The target was a phage tail protein from Enterobacteriaceae.

Target sequence: MTNYLYTFWLKVTGAAAATSNSFLVALTNGTPSNAANTLFWLRPTFSSTTAASALQVINHGEVINAYSFLSGLFDGNVHQVAVERVVSSDGTMQKSRLYLDGVLKYESSFSAIVAYPAAITLARLGDAEITTTSLSVNGGVYRCRLDDLTLTSKNAFEILSDDINLVNGRYS

Starting minibinder sequence: MKVKVDKIIEDDQVSVSFPVDEPLSIESLFKSMRVVYDVETDKAEVNLKNISDEDAENIGKGFKEFVKVVLKRV

Here is the predicted structure of the unmutated complex.
């Protein structure tokens, strides 16, 4: 699959002191640690228990810190958050697009295709990784979805709009 | 309460929905893993508060199915 769209319905209510890498979703080879062992990771980050920092994403080897999500994501309400992988028409380049409630909030520049780990062995939802004294995420995850964009005539905006209508406010 | 697994079956697309009243909460401090799918053993483990055994099983199956679709398609 070359072009795909992850869609999550989630909220971020804050952070607390814990010593771990905290993420809402992680698909990794072994314990999550860095881009080299990560196919996908979705992690709201914090500079303090009262100050959000960014939405951090690892998407098929591309590392992103999306500061544009400080507006809108960290308000304690449920949101649709989506991550798209885009491969160039000649198949040599990739980029990511990140959406909040169906609105494009971040788009990277095309860069060379990045290999992700050969073997994904663990998938985690709602995991605060390991120890007791670093910042972790408080929140919830309501829905996870994957669309293979090579198998549909719909673009990401259409899929996200349809998903908003399908959900129809049930997480509010 | 039932965990709903929505499958949008158009060429192996899948989605998983969780109960509205009890989201998958991520607690800080001394965190255990909430839902873990171990790909090598094909086992999902659910550590959520205040849910029935049936709901835990459905959440685990739903998340496993989501991950399997991702790994098949990416």
């Amino acid at each position: 699959m070359t072009n795909y769209l992850y869609t999550f319905w989630l909220k971020v209510t804050g952070a607390a002191a814990a010593t771990s890498n905290s993420f809402l979703v992680a698909l990794t080879n072994g314990t999550p640690s860095n881009a080299a062992n990560t196919l996908f990771w979705l992690r709201p980050t914090f500079s303090s228990t009262t100050a959000a920092s960014a939405l951090q994403v690892i998407n098929h080897g591309e590392v992103i810190n999306a500061y544009s999500f400080l507006s809108g994501l960290f308000d304690g309400n449920v949101h649709q958050v989506a991550v798209e992988r885009v491969v160039s028409s000649d198949g040599t380049m990739q980029k990511s697009r990140l959406y909040l409630d169906g609105v494009l909030k971040y788009e990277s520049s095309f860069s060379a295709i990045v290999a992700y780990p050969a073997a994904i062995t663990l998938a985690r939802l709602g995991d605060a990784e390991i120890t007791t004294t670093s910042l972790s995420v408080n929140g919830g995850v309501y829905r996870c979805r994957l669309d293979d964009l090579t198998l549909t005539s719909k673009n990401a905006f259409e899929i996200l709009s349809d998903d908003i209508n399908l959900v129809n406010g049930r997480y509010s | 309460m039932k965990v709903k697994v929505d499958k949008i079956i158009e060429d192996d697309q899948v989605s998983v929905s969780f109960p509205v009243d009890e989201p998958l909460s991520i607690e800080s401090l001394f965190k255990s893993m909430r839902v873990v799918y171990d790909v090598e053993t094909d086992k999902a483990e659910v550590n959520l508060k205040n849910i029935s055994d049936e709901d835990a099983e459905n959440i685990g199956k739903g998340f496993k199915e989501f991950v399997k679709v991702v790994l098949k398609r990416v």

All structures and effects on binding were computed rather than measured, and are at best plausible estimates.

## F18V and V74W

With F18V and V74W in place, predicted binding was weaker than for the starting design, which remained the baseline. Binder F18, in the second strand, had rested against target L125 and C144, and the terminal V74 against target Y4 and L39. The variant could not be placed reliably, and neither substitution could be singled out.

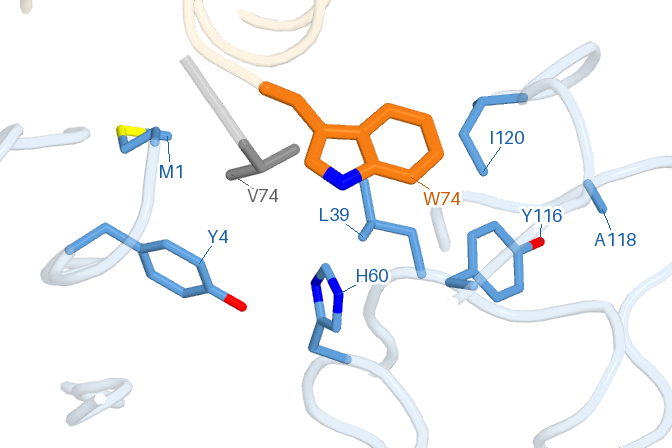
V74W near target Y4, L39 and H60, with the old side chain gray, the new one orange and target residues blue. These views use one predicted model apiece and draw its polar contacts as dashes; only those that persist from model to model count as bonds in the text.

## L71F

When L71F was introduced, binding was predicted to weaken. This leucine in the binder's helix had contacted target I120. An aromatic ring may have been too bulky there, although no dependable pose emerged to support this.

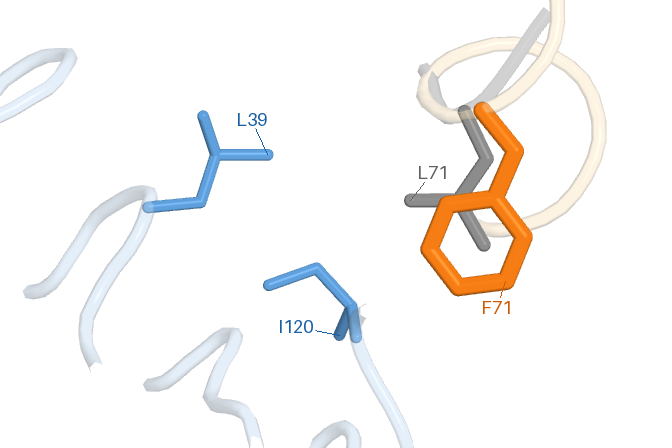
L71F beside target L39 and I120.

## M33E and F63R

The predicted consequence of M33E and F63R was greatly weakened binding. Binder M33 had lacked a stable contact, whereas the helical F63 had covered target A123, R124 and L125. The new pose was uncertain, but arginine plausibly suited neither this largely nonpolar patch nor its neighbouring positive charge.

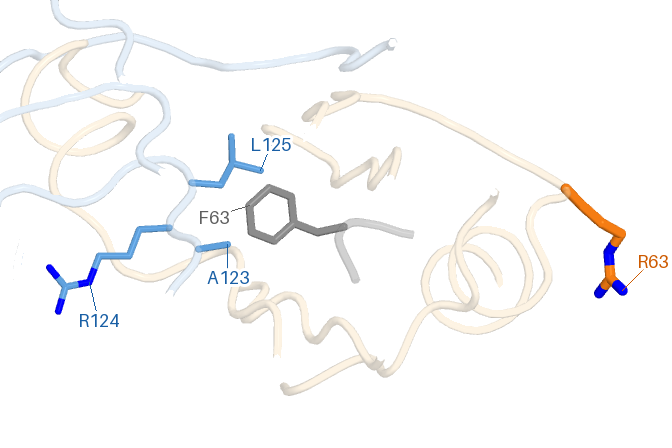
F63R, laid onto the earlier pose, with target A123, R124 and L125.

## V20M and E40L

The V20M and E40L variant probably bound as strongly as the baseline, according to the prediction. Binder M20 reached target V141, where valine had only grazed target Y142 and Y171, and binder L40 kept the glutamate's contact with target T121. Gains and losses elsewhere may have cancelled, and neither substitution was retained.

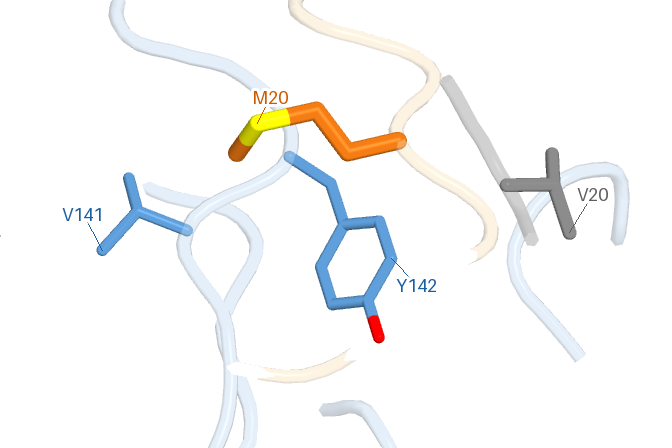
V20M with target V141 and Y142, the old binder laid onto the new pose.

## K4D

As a result of K4D, predicted affinity was neither gained nor lost. The lysine in the binder's first strand had lain near the similarly charged target R170. Aspartate found no steady partner, and the repulsion it removed had presumably been minor.

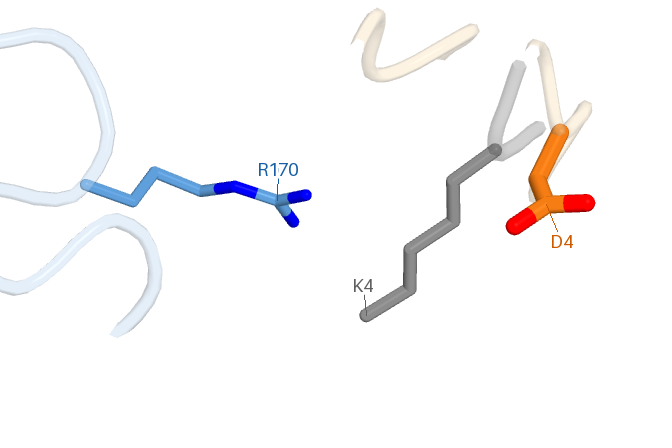
K4D with target R170.

## F18M and R73M

With F18M and R73M in place, modelled binding was weaker than for the baseline. Binder M18 traded the ring's packing for a backbone hydrogen bond to target C144. Binder M73 lay against target L146 and D148, but lacked the arginine's salt bridge to D148 and its contacts with target M1. Either substitution could have been responsible.

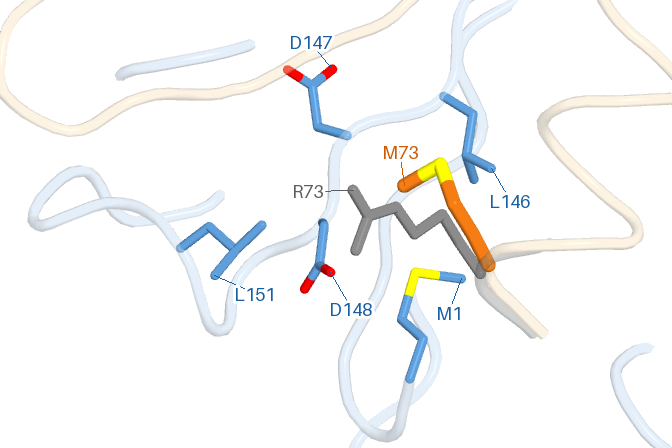
R73M among target M1, L146 and D148.

## S17D and Y37A

When S17D and Y37A were introduced, binding was expected to weaken. Binder S17 had hydrogen-bonded to target R143, while binder Y37, in the fourth strand, had both paired with and packed against target A123. No reliable pose was obtained, but removing the ring may have left that strand poorly supported.

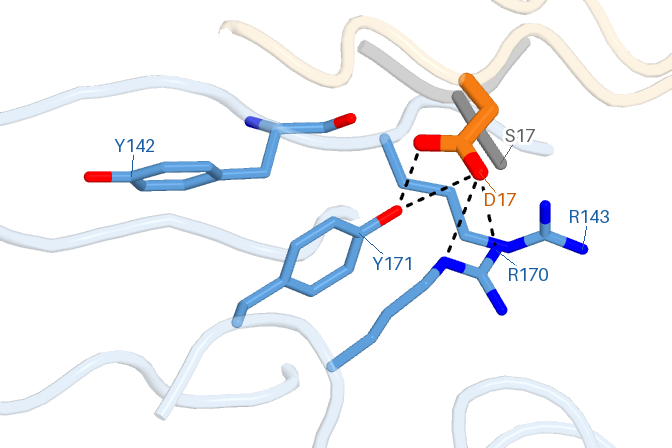
S17D near target R143, R170 and Y171.

## F18L

The computed consequence of F18L was preserved binding. Leucine exchanged the ring's contacts with target L125 and C144 for packing and a backbone hydrogen bond with target Y142. An aromatic residue therefore seemed dispensable here, though the baseline kept it.

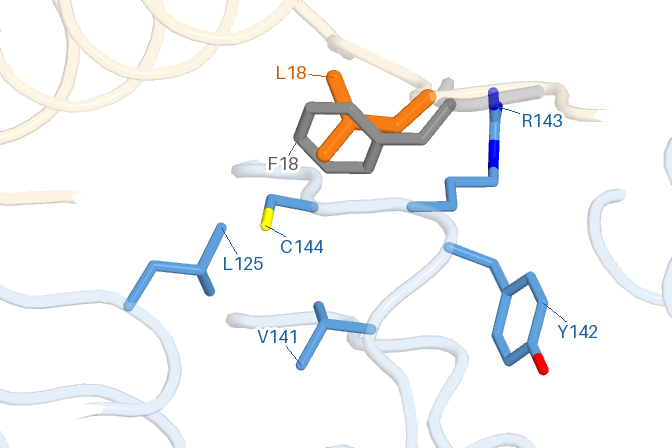
F18L among target L125, Y142 and C144.

## F63G and R73L

The F63G and R73L variant was predicted to bind far less strongly. Glycine removed the ring that had covered target A123 to L125 and may have loosened the helix, while leucine could not form a salt bridge with target D148. Without a trustworthy pose, these explanations remained tentative.

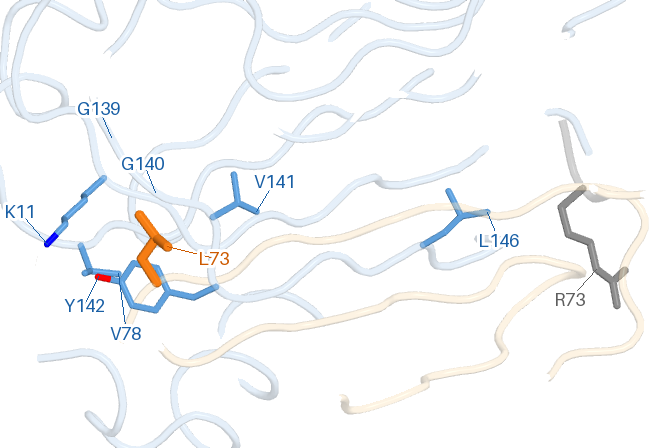
R73L, laid onto the earlier pose, with target K11, V141, Y142 and L146.

## V14L and P23S

As a result of V14L and P23S, modelled affinity was essentially unchanged. Binder position 14 still only brushed the surface around target L146. Serine gave up the loop proline's contact with target Y142, but binder I26 took up that surface, perhaps compensating.

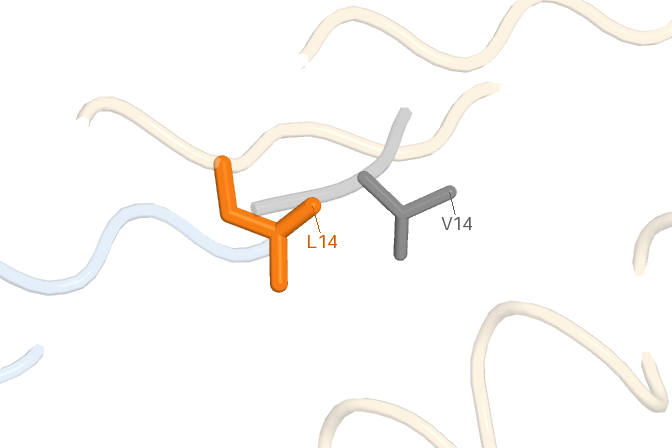
V14L, the old binder laid onto the new pose, with no target residue near enough to draw.

## F18I and V74W

With F18I and V74W in place, predicted binding fell below the baseline. Binder W74 kept target Y4 and L39 and also reached H60 and Y116, but binder I18 merely skimmed target Y142 to C144. Since leucine had been tolerated, β-branching at position 18 may have been unfavourable, although both branched replacements came with the bulky tryptophan.

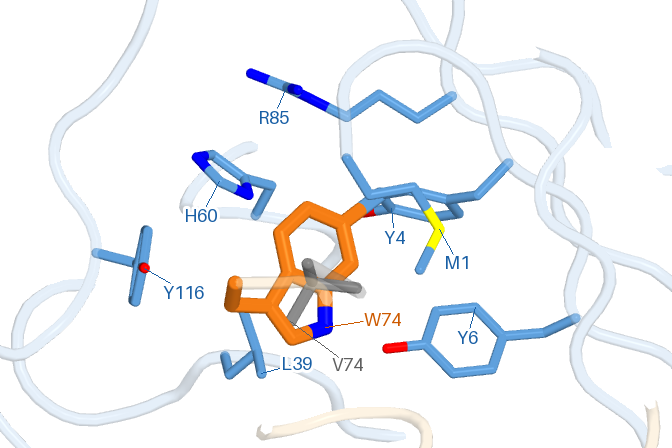
V74W among target Y4, L39, H60 and Y116.

## K31W

When K31W was introduced, binding was predicted to stay about the same. The binder's loop lysine had scarcely reached target A128, and tryptophan made no lasting contact, so its larger surface apparently went unused.

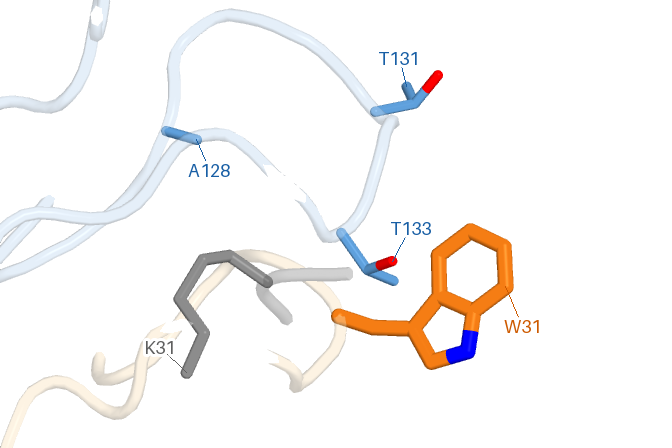
K31W near target A128, T131 and T133.

## M33G

The predicted consequence of M33G was strengthened binding, and this variant became the baseline. Neither residue touched the target consistently, so contacts did not explain the gain. Glycine may have eased the backbone's turn into the binder's fourth strand.

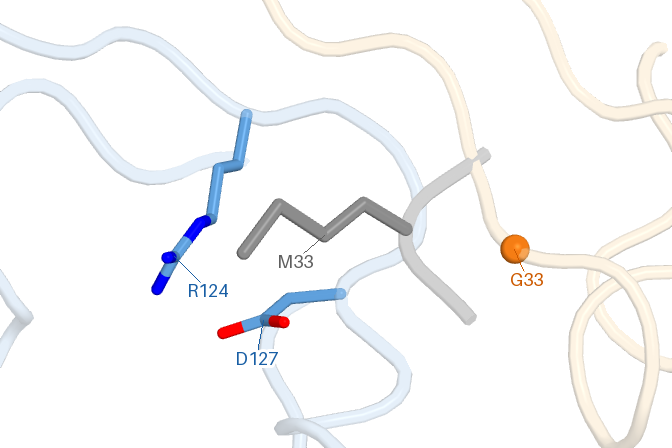
M33G near target R124 and D127.

## F66P

The F66P variant was expected to bind far less strongly than the new baseline. Binder F66 had nestled among target Y6, F8, C144 and R145. Proline removed that ring and probably distorted the helix, since it cannot donate a backbone hydrogen bond. The variant had no well-defined pose.

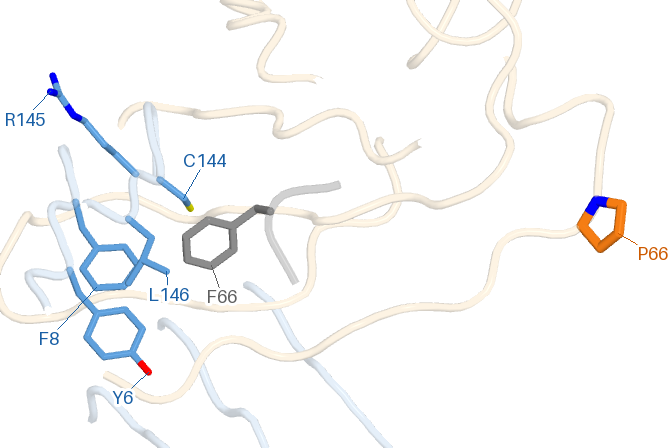
F66P, laid onto the earlier pose, with target Y6, F8, C144 and R145.

## S17D and V39T

As a result of S17D and V39T, computed affinity neither rose nor fell appreciably, and the baseline stood. Binder D17 replaced serine's hydrogen bond to target R143 with salt bridges to R143 and R170 and a hydrogen bond to target Y171. Binder T39 exchanged packing against target I120 for hydrogen bonds to the backbone of I120 and T121. The cost of stripping water from these polar groups may have offset their new bonds.

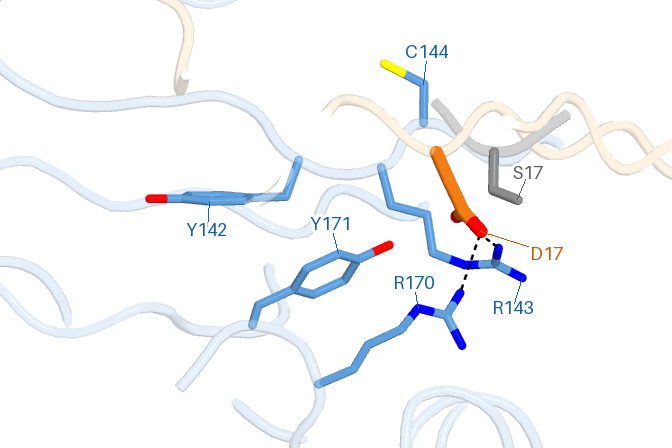
S17D with target R143, R170 and Y171.

## P19E and S32Y

With P19E and S32Y in place, predicted binding was far stronger than for the baseline, and both were retained. Binder P19 had only grazed target Y142 and Y171, whereas glutamate formed salt bridges with target R143 and R170 and a hydrogen bond to Y171. Along the same strand, binder V14 and V16 gained backbone hydrogen bonds to target D148 and L146, suggesting that removing proline allowed fuller strand pairing. Binder position 32 had no steady contact before or after, making P19E the likelier cause, although it was not tested alone.

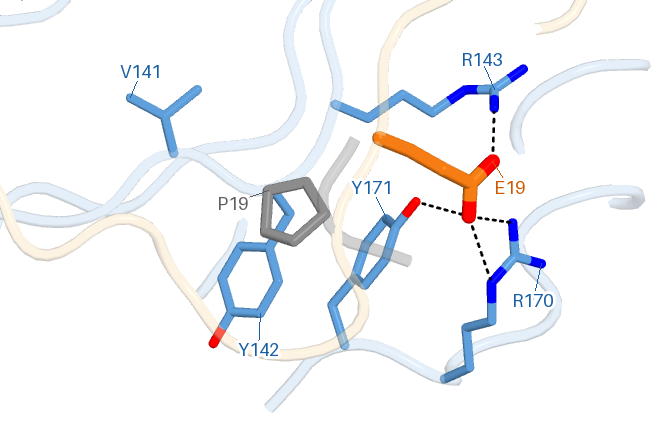
P19E with target Y142, R143, R170 and Y171.

## What the target favoured

The best design overall carried P19E, S32Y and M33G, and was predicted to bind far more strongly than the start.

Final sequence: MKVKVDKIIEDDQVSVSFEVDEPLSIESLFKYGRVVYDVETDKAEVNLKNISDEDAENIGKGFKEFVKVVLKRV

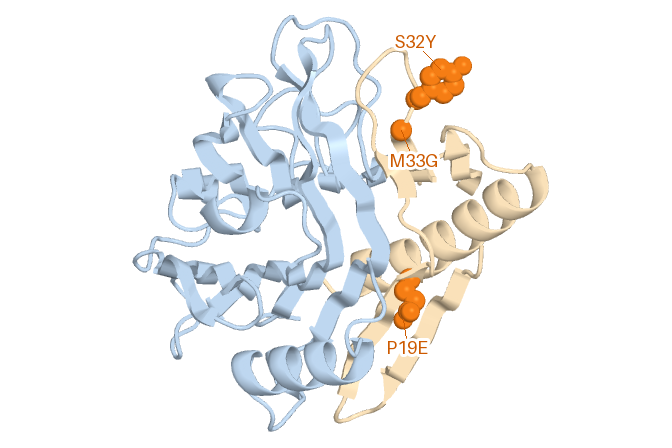
The final complex, with the target pale blue, the binder pale orange and side chains differing from the start as orange spheres.

The predictions favoured a binder that paired backbones with the target: binder V14 to V20 along target Y142 to D148, binder L24 and I26 with target V141 and G139, and binder V35 to V39 along target T121 to L125. The best arrangement had glycine at binder position 33 and, alongside tyrosine at 32, glutamate at 19 facing target R143 and R170. Charge pairing alone seemed insufficient, since the variant in which binder D17 reached those arginines brought no net gain.

The predictions also favoured an intact binder helix with a hydrophobic face, comprising phenylalanines at 63 and 66 and leucine at 71, followed by arginine at 73 and a compact valine at 74. Position 18 accepted phenylalanine or leucine. They argued against proline at 66 and phenylalanine at 71 and, less certainly because these substitutions came in pairs, against arginine or glycine at 63, alanine at 37, loss of the charge at 73, and a β-branched residue at 18 combined with tryptophan at 74.